Mutating an antibody Fv against an Lrp/AsnC family regulator

The starting design is an antibody Fv directed at an Lrp/AsnC family transcriptional regulator from a Chloroflexota bacterium.

Starting design: VH: QVQLLESGAELARPGASVKLSCKASGYVSKYGETQWVRQRPGQGLEWIGAIDMSTGKTRYSQKFKGKATLTADTSSSTASMQLSSLASEDSAVYYCARTSISYEYWGQGTSVTVSS VL: DIQMTQSPSSLSASLGGKVTITCKANQDVDRFLAWYQHKPGKGPRLLIYYASSLASGISSRFSGSGSGRDYSFSISNLEPEDAATYYCLQWLYTPPTFGGGTKLEIK

Target: MCWLEGVGRGRKVHMRAYVLVGTQGDARQVVQKIRALKGVKEADAVWGPSDVIALVEVDSWQELSDLVAGHMRAIAGVTSTDTRIVL

Predicted structure:
């Protein structure tokens, strides 16, 4: 369980995730912008059904939502995201 | 509230080295980044570099490669910057910041004075 | 390195008034643009990130806008505590680069 909290303390839960990113236009420009976001450890343009794979590290479910839904999806050229949380 | 505690003022002669530290005094993520910025007298802010607190990976402004060396001790939540081969143009106030998606904390600044 | 041209370099304004500061980048930074407040003897303080997002705990009297190369920052209902130097910062490209700063004095 990646979010096991300390009892009665409200601790953040550290998580790693891969985010599969669909793009429109030049994937290399989108990758550069994804790499600039805080919480993104690596991102690469890839061959396959997704155009970009990003590795992210966050300390809460809210941080993950803010990063992926708030910031990544707001980048011009991002058309979709699919988040896969590391066990 | 988290505070970043920077090391005390430094007086140095040309050619010496100093090591500045930046320690978090509350809970911060072990996986954030520490960034370093300076302000020379009468000048604006300049970005120096950053270190990922979990991996130790660094990024530097080209201007500061060879001048600044960043290190991190995750167990104590302390980041350090060594400034080498000091010259008068290195006299400045040096700030650290601890950053993640959800927060950004700044230190109070450390004055470095290089005098002949 | 990306050059950030910040205008004006200084200004004075009255309590209760509004000021606007601009930054122009020499290439597109696509809203990877922040605004900072800096007072003597203190560390910088993040006000606005991603061009228009208000940082946690920051008054809504501060606002930002812009896209591409052109960005604006405003302070409404000026208070004495707003006297400071303000900086833009682009953070899309390494190295992140600050504008030259705007010193705001409150009359």
């Amino acid at each position: 369980m990646c979010w096991l909290e300390g009892v009665g303390r409200g601790r953040k839960v550290h998580m790693r995730a891969y985010v599969l990113v669909g793009t429109q236009g030049d994937a290399r420009q989108v990758v550069q912008k994804i790499r600039a976001l805080k919480g993104v450890k690596e991102a690469d343009a890839v061959w396959g059904p997704s155009d970009v794979i990003a590795l992210v590290e966050v300390d809460s479910w809210q941080e993950l939502s803010d990063l992926v839904a708030g910031h990544m999806r707001a980048i011009a050229g991002v058309t979709s995201t699919d988040t896969r949380i590391v066990l | 509230q988290v505070q970043l505690l920077e090391s005390g003022a430094e007086l140095a002669r040309p050619g010496a080295s100093v090591k500045l530290s930046c320690k978090a005094s509350g809970y911060v993520s072990k996986y954030g980044e520490t960034q370093w910025v300076r302000q020379r007298p009468g000048q604006g802010l300049e970005w120096i570099g950053a270190i990922d607190m979990s991996t130790g990976k660094t990024r530097y402004s080209q201007k500061f490669k060879g001048k600044a060396t960043l290190t991190a001790d995750t167990s104590s939540s302390t980041a350090s910057m060594q400034l080498s081969s000091l010259a008068s143009e290195d006299s400045a106030v040096y700030y650290c910041a601890r950053t993640s998606i959800s927060y950004e904390y700044w230190g109070q600044g450390t004055s470095v004075t290089v005098s002949s | 390195d990306i050059q950030m041209t910040q205008s004006p370099s200084s200004l004075s304004a009255s309590l209760g008034g509004k000021v606007t500061i601009t930054c122009k980048a020499n290439q597109d930074v696509d809203r990877f643009l922040a605004w900072y407040q800096h007072k003597p003897g203190k560390g910088p303080r993040l006000l606005i990130y991603y061009a228009s997002s208000l940082a946690s705990g920051i008054s809504s009297r501060f606002s930002g806008s812009g896209s591409g190369r052109d960005y604006s920052f405003s302070i409404s209902n000026l208070e004495p505590e707003d006297a400071a130097t303000y900086y833009c910062l682009q953070w899309l490209y390494t190295p992140p680069t600050f504008g030259g700063g705007t010193k705001l004095e409150i009359k």

Residues are numbered sequentially along each chain, without an antibody numbering scheme. Heavy I101 lies against target K38, G39, V58, E63 and L67, while heavy D52 and E104 form salt bridges with target K41 and K38, respectively. Light D30, F32, W91, L92 and Y93 cover target Q32, K33, A36 and L37. Every structure and outcome here is a computed prediction, not a laboratory measurement.

Round 1. Heavy S29 hydrogen-bonds to target D59, and heavy Y31 meets target H14 and the K41 backbone. After heavy S to N at position 29 and Y to Q at position 31, how does binding compare? It is predicted to be comparable, so the starting design remains the baseline. Both positions keep their hydrogen bonds, which may explain the tie, though the contact with target H14 goes.

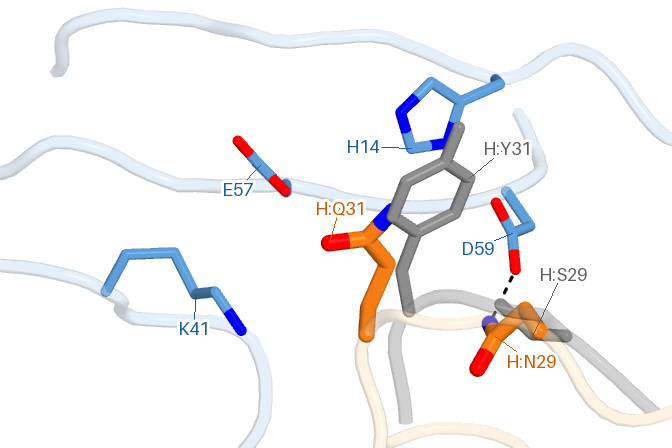
Heavy S to N at position 29 and Y to Q at position 31, with old side chains gray, new ones orange, and target H14, K41, E57 and D59 blue. Throughout, dashed lines are the polar contacts of just the one model drawn; some don't hold up in repeat predictions, and the text doesn't count them.

Round 2. Heavy Y31 rests against target H14, while light L94's predecessor, T94, has no lasting target contact. Do heavy Y to N at position 31 and light T to L at position 94 weaken binding? No, predicted binding is stronger, and both mutations enter the baseline. Heavy N31 keeps the bond to the target K41 backbone, adds hydrogen bonds to H14 and D59, and touches E57. A small amide plausibly suits this polar patch, although its effect is not isolated from that of light L94, which stays off the target.

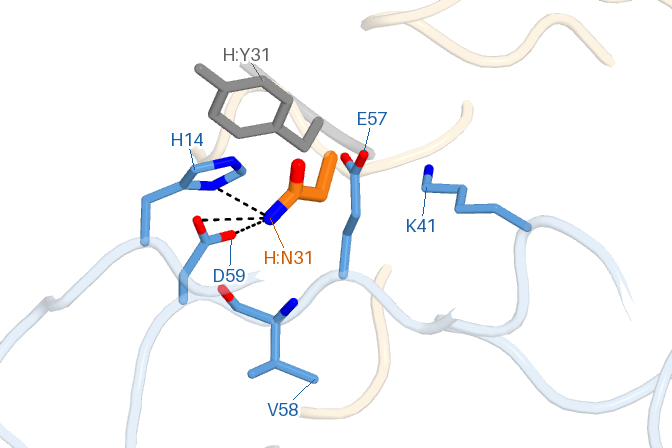
Heavy Y to N at position 31, with target H14, K41, E57 and D59.

Round 3. Light Y50 grazes target H71, A74 and I75, and light W91 leans on target L37. Are light Y to R at position 50 and W to F at position 91 favorable? No, they are predicted to be strongly unfavorable, and the baseline stays. No reliable binding arrangement emerges, so contacts cannot explain why.

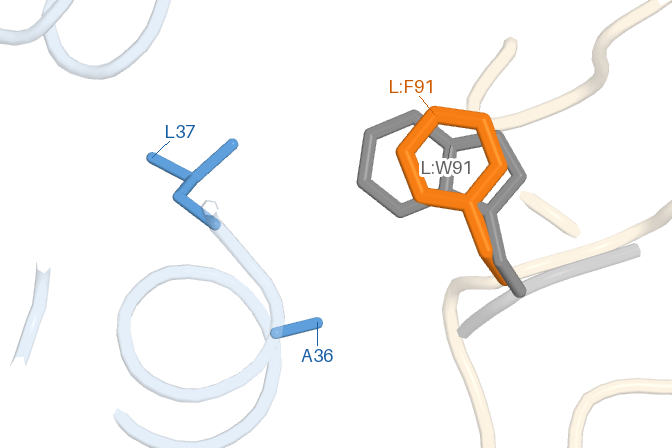
Light W to F at position 91, overlaid on the baseline pose with target A36 and L37.

Round 4. Heavy Y103 has no stable target contact, while light D30 forms a salt bridge with target K33. Following heavy Y to R at position 103 and light D to F at position 30, how does the binder compare? It is predicted to bind far worse and is set aside. Its placement is uncertain, but removing an acid and adding a base may suit this lysine-rich surface poorly.

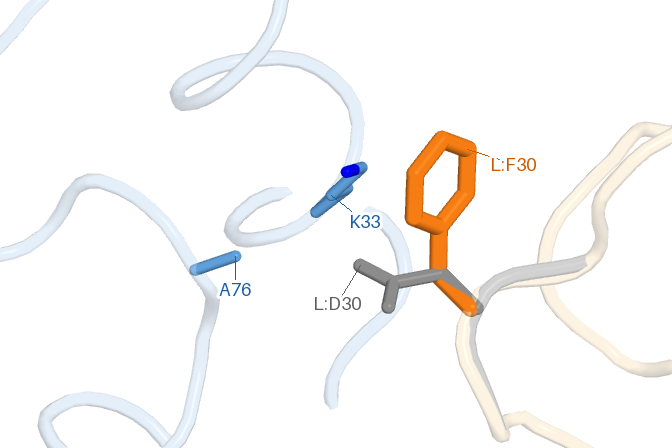
Light D to F at position 30, overlaid on the baseline pose with target K33 and A76.

Round 5. Light Y50 skims target H71, A74 and I75, and light L92 touches target K33. Do light Y to R at position 50 and L to V at position 92 make a weaker binder? No, modelled binding is about unchanged, and the baseline holds. Light R50 hydrogen-bonds to the target H71 backbone, and light V92 still reaches target K33, so both seem tolerated.

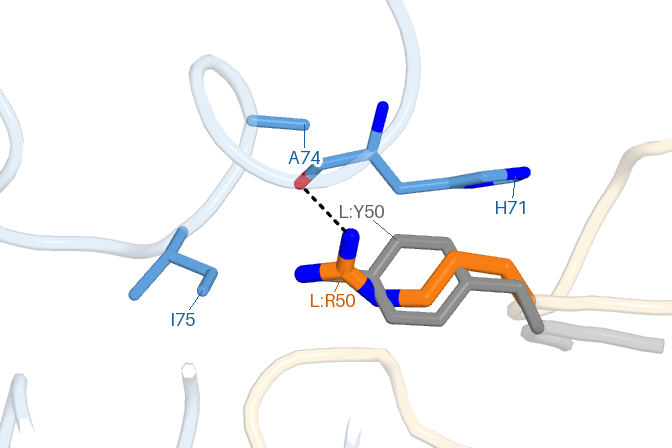
Light Y to R at position 50, with target H71, A74 and I75.

Round 6. Light F32 covers target K33, A36 and L37, and the light framework residue Y49 meets target H71. Would light F to L at position 32 and Y to N at position 49 help binding? No, the prediction is much worse, and neither is kept. Light L32 only brushes the target, light N49 loses contact, and the binder shifts, parting heavy E104 from target K38. One or both rings probably help seat the light chain.

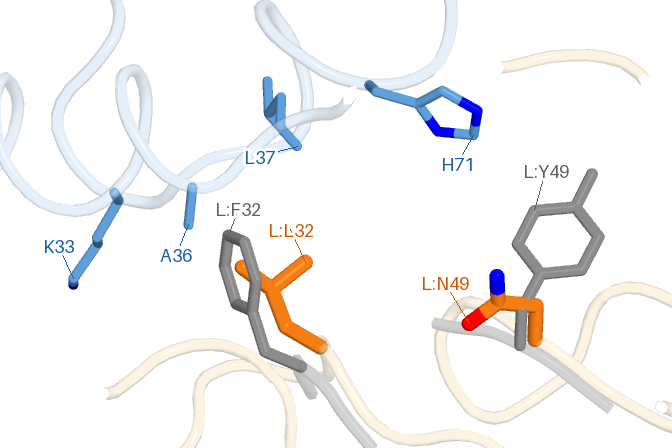
Light F to L at position 32 and Y to N at position 49, with target K33, A36, L37 and H71.

Round 7. Heavy S54 just reaches target K41 and E57, and light F32 sits on target K33, A36 and L37. After heavy S to H at position 54 and light F to Y at position 32, how does binding compare? Predicted binding falls far below the baseline, which stays. With no dependable pose, crowding by the added hydroxyl or the histidine is only a guess.

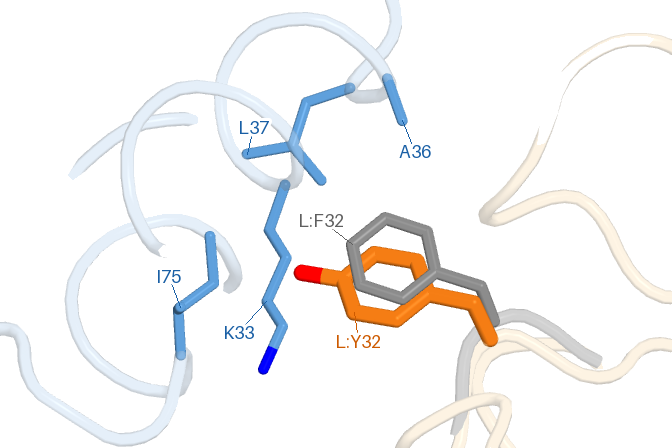
Light F to Y at position 32, overlaid on the baseline pose with target K33, A36, L37 and I75.

Round 8. Heavy I101 contacts target K38, G39, V58, E63 and L67; light Y50 grazes the area around target H71, and light P96 has no steady partner. Do heavy I to V at position 101, light Y to R at position 50 and light P to E at position 96 weaken binding? No, computed binding strengthens, and all three are carried forward. Heavy V101 retains target E63 and L67, light R50 only grazes, and light E96 makes no lasting contact. Target K38 switches its salt bridge from heavy E104 to heavy E33, near the like-charged heavy R59. These contacts do not readily explain the gain.

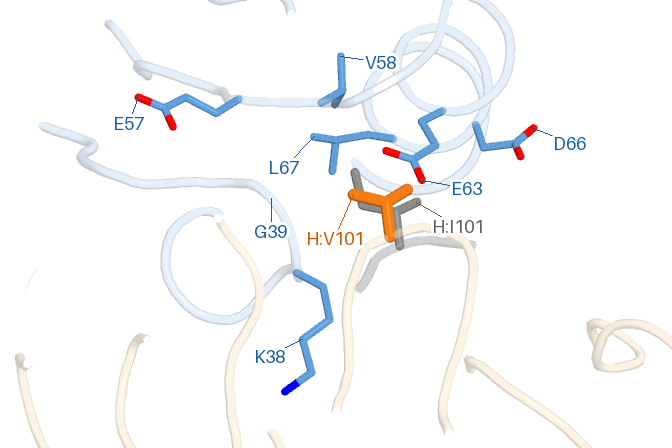
Heavy I to V at position 101, with target K38, G39, V58, E63 and L67.

Round 9. Light V29 has no stable target contact, and light W91 now rests on target A36 and L37. Are light V to I at position 29 and W to F at position 91 favorable? Yes, they are predicted to be, and both join the baseline. Light I29 stays off the target and light F91 merely brushes target A36, but target K38 regains heavy E104 and gains packing and a backbone hydrogen bond from light Y49. The smaller ring may let its neighbors settle. Light R50 with F91 fares badly in round 3, so the surrounding sequence appears to matter.

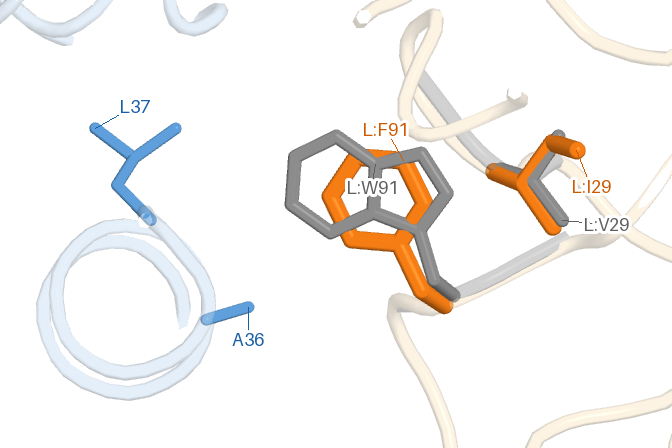
Light V to I at position 29 and W to F at position 91, with target A36 and L37.

Round 10. Heavy N31 meets target E57 and the K41 backbone, and heavy S102 hydrogen-bonds to target E63. Following heavy N to Y at position 31 and S to R at position 102, how does the binder fare? It is predicted to bind worse, and neither mutation stays. Heavy Y31 regains target H14 and heavy R102 pairs with target D66, but target K38 again trades heavy E104 for E33. The decline fits a preference for heavy N31, though the arginine could share responsibility.

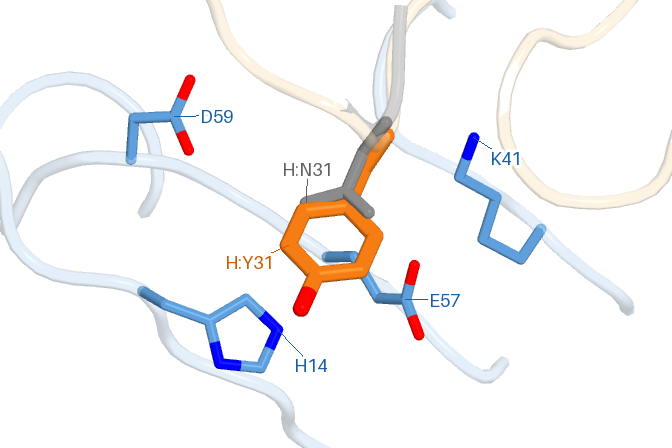
Heavy N to Y at position 31, with target H14, K41, E57 and D59.

Round 11. Heavy Y103 brushes target K38, and light Y93 lies against target Q32. Do heavy Y to D at position 103 and light Y to V at position 93 weaken binding? Yes, weaker binding is predicted, so the baseline stands. Heavy D103 sits near the like-charged target E63, and light V93 scarcely reaches target Q32. Repulsion, lost packing or both could be the cause.

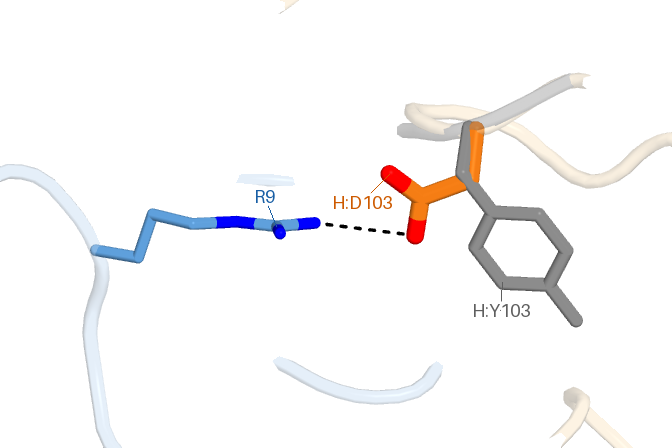
Heavy Y to D at position 103, with target R9.

Round 12. Heavy N31 contacts target K41 and E57, and light R50 now rests on target H71. Would heavy N to Y at position 31 and light R to Y at position 50 benefit binding? No, these reversions are predicted to be very harmful and are dropped. The binder moves, putting heavy Y31 against target G10, R11 and K12, and light Y50 against target W61, T83 and I85. The two rings may fit the earlier pose poorly in this background.

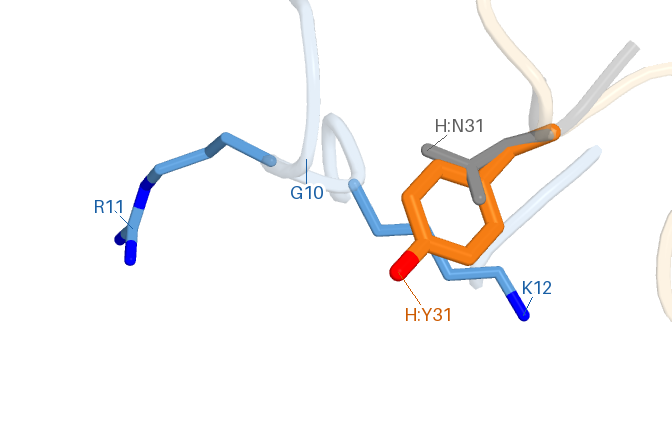
Heavy N to Y at position 31, with the baseline binder overlaid on the variant's pose beside target G10, R11 and K12.

Round 13. From those same baseline contacts, how does binding compare after heavy N to F at position 31 and light R to Y at position 50? It is predicted to be far worse, leaving the baseline unchanged. Heavy F31 touches target H14 and E57, and light Y50 touches target L37, H71 and A74. As in round 12, heavy V101 loses target L67, which may outweigh the new packing.

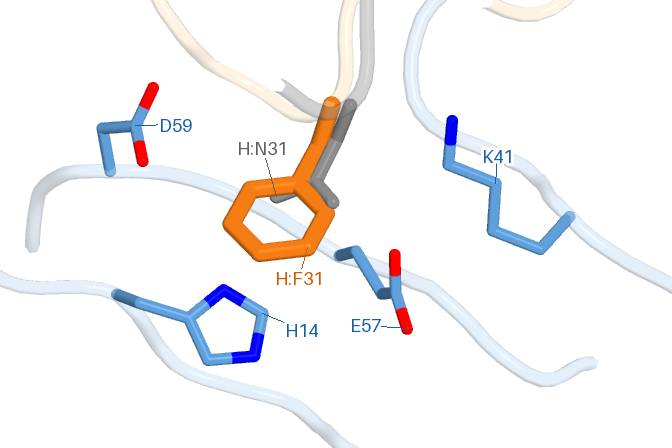
Heavy N to F at position 31, with target H14, K41, E57 and D59.

Round 14. Heavy S29 hydrogen-bonds to target D59, and heavy S54 grazes target K41. Does heavy S to R at both positions 29 and 54 make a weaker binder? Yes, modelled binding weakens, and both serines stay. Heavy R29 and R54 form salt bridges with target D59 and E57, respectively. However, target K12 now has heavy R29's positive charge nearby and loses heavy Y27, perhaps outweighing those bridges.

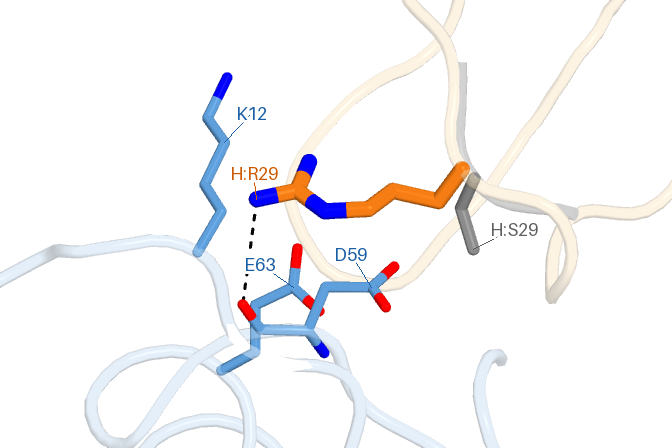
Heavy S to R at position 29, with target K12, D59 and E63.

Round 15. Heavy V101 sits against target K38, E63 and L67, and light Y49 engages target K38 and H71. Are heavy V to P at position 101 and light Y to R at position 49 favorable? No, predicted binding drops sharply, and the pair is discarded. No trustworthy pose results; proline might distort the loop, or arginine might repel target K38.

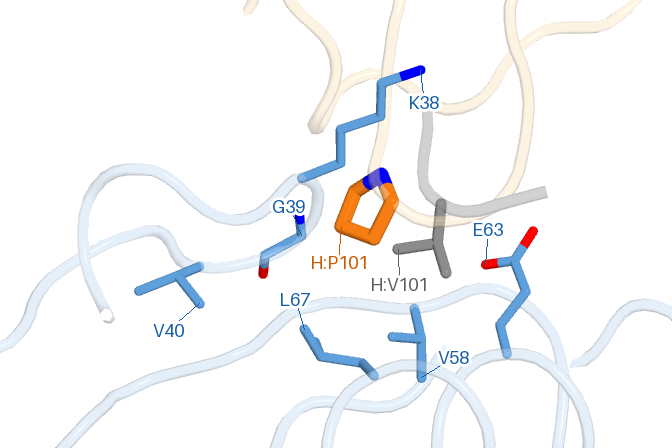
Heavy V to P at position 101, overlaid on the baseline pose with target K38, E63 and L67.

Round 16. Heavy D52 forms a salt bridge with target K41, and light F91 skims target A36. Following heavy D to E at position 52 and light F to Y at position 91, how does the binder compare? It is expected to bind far worse, and the baseline remains. The pose changes, both new side chains make only glancing contact, and light Y49 loses target K38. The salt bridge may need the shorter acid, though the added hydroxyl could also matter.

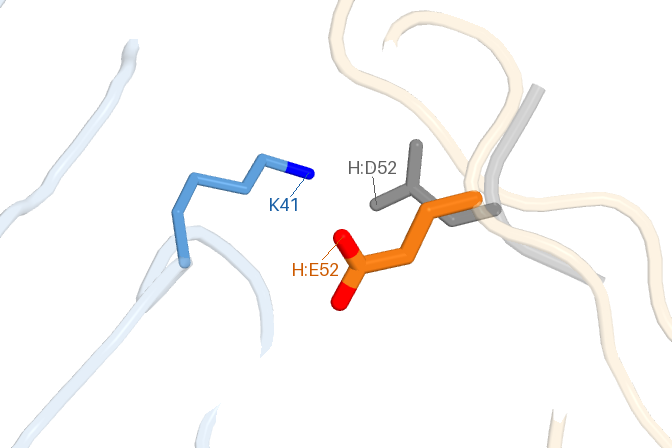
Heavy D to E at position 52, with target K41.

The best design comes from round 9 and is predicted to bind far better than the start, with a confidently modelled interface. It carries heavy N31 and V101 and light I29, R50, F91, L94 and E96.

Final design: VH: QVQLLESGAELARPGASVKLSCKASGYVSKNGETQWVRQRPGQGLEWIGAIDMSTGKTRYSQKFKGKATLTADTSSSTASMQLSSLASEDSAVYYCARTSVSYEYWGQGTSVTVSS VL: DIQMTQSPSSLSASLGGKVTITCKANQDIDRFLAWYQHKPGKGPRLLIYRASSLASGISSRFSGSGSGRDYSFSISNLEPEDAATYYCLQFLYLPETFGGGTKLEIK

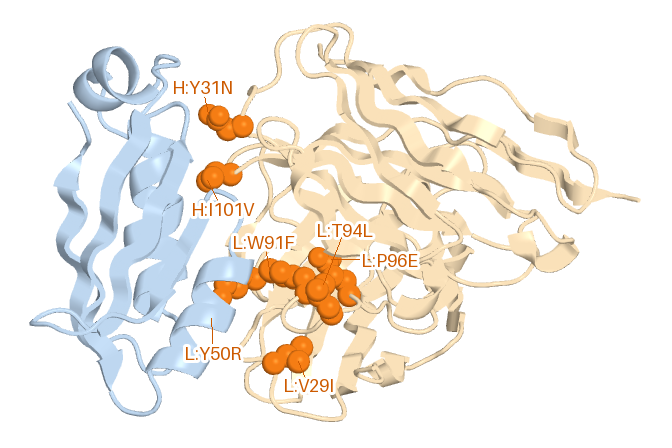
The final complex, with the target pale blue, the binder pale orange and side chains that differ from the start as orange spheres.

The predictions favor acids facing the target's lysines: light D30 for K33, heavy E104 for K38 and heavy D52 for K41. They also favor small polar residues at heavy 29, 31 and 102, near target D59, E57 and E63, and a branched hydrophobic residue at heavy 101 against target L67. On the light chain, the preferred design keeps aromatic F32 on target K33, A36 and L37, Y49 on target K38 and H71, and Y93 on target Q32, with light R50 beside target H71.

The predictions argue against returning a ring to heavy 31, especially alongside light Y50, against placing like charges near target K12 or E63, and against assuming that conservative swaps or extra salt bridges are safe. Because the mutations come in groups, each single-position preference remains an inference.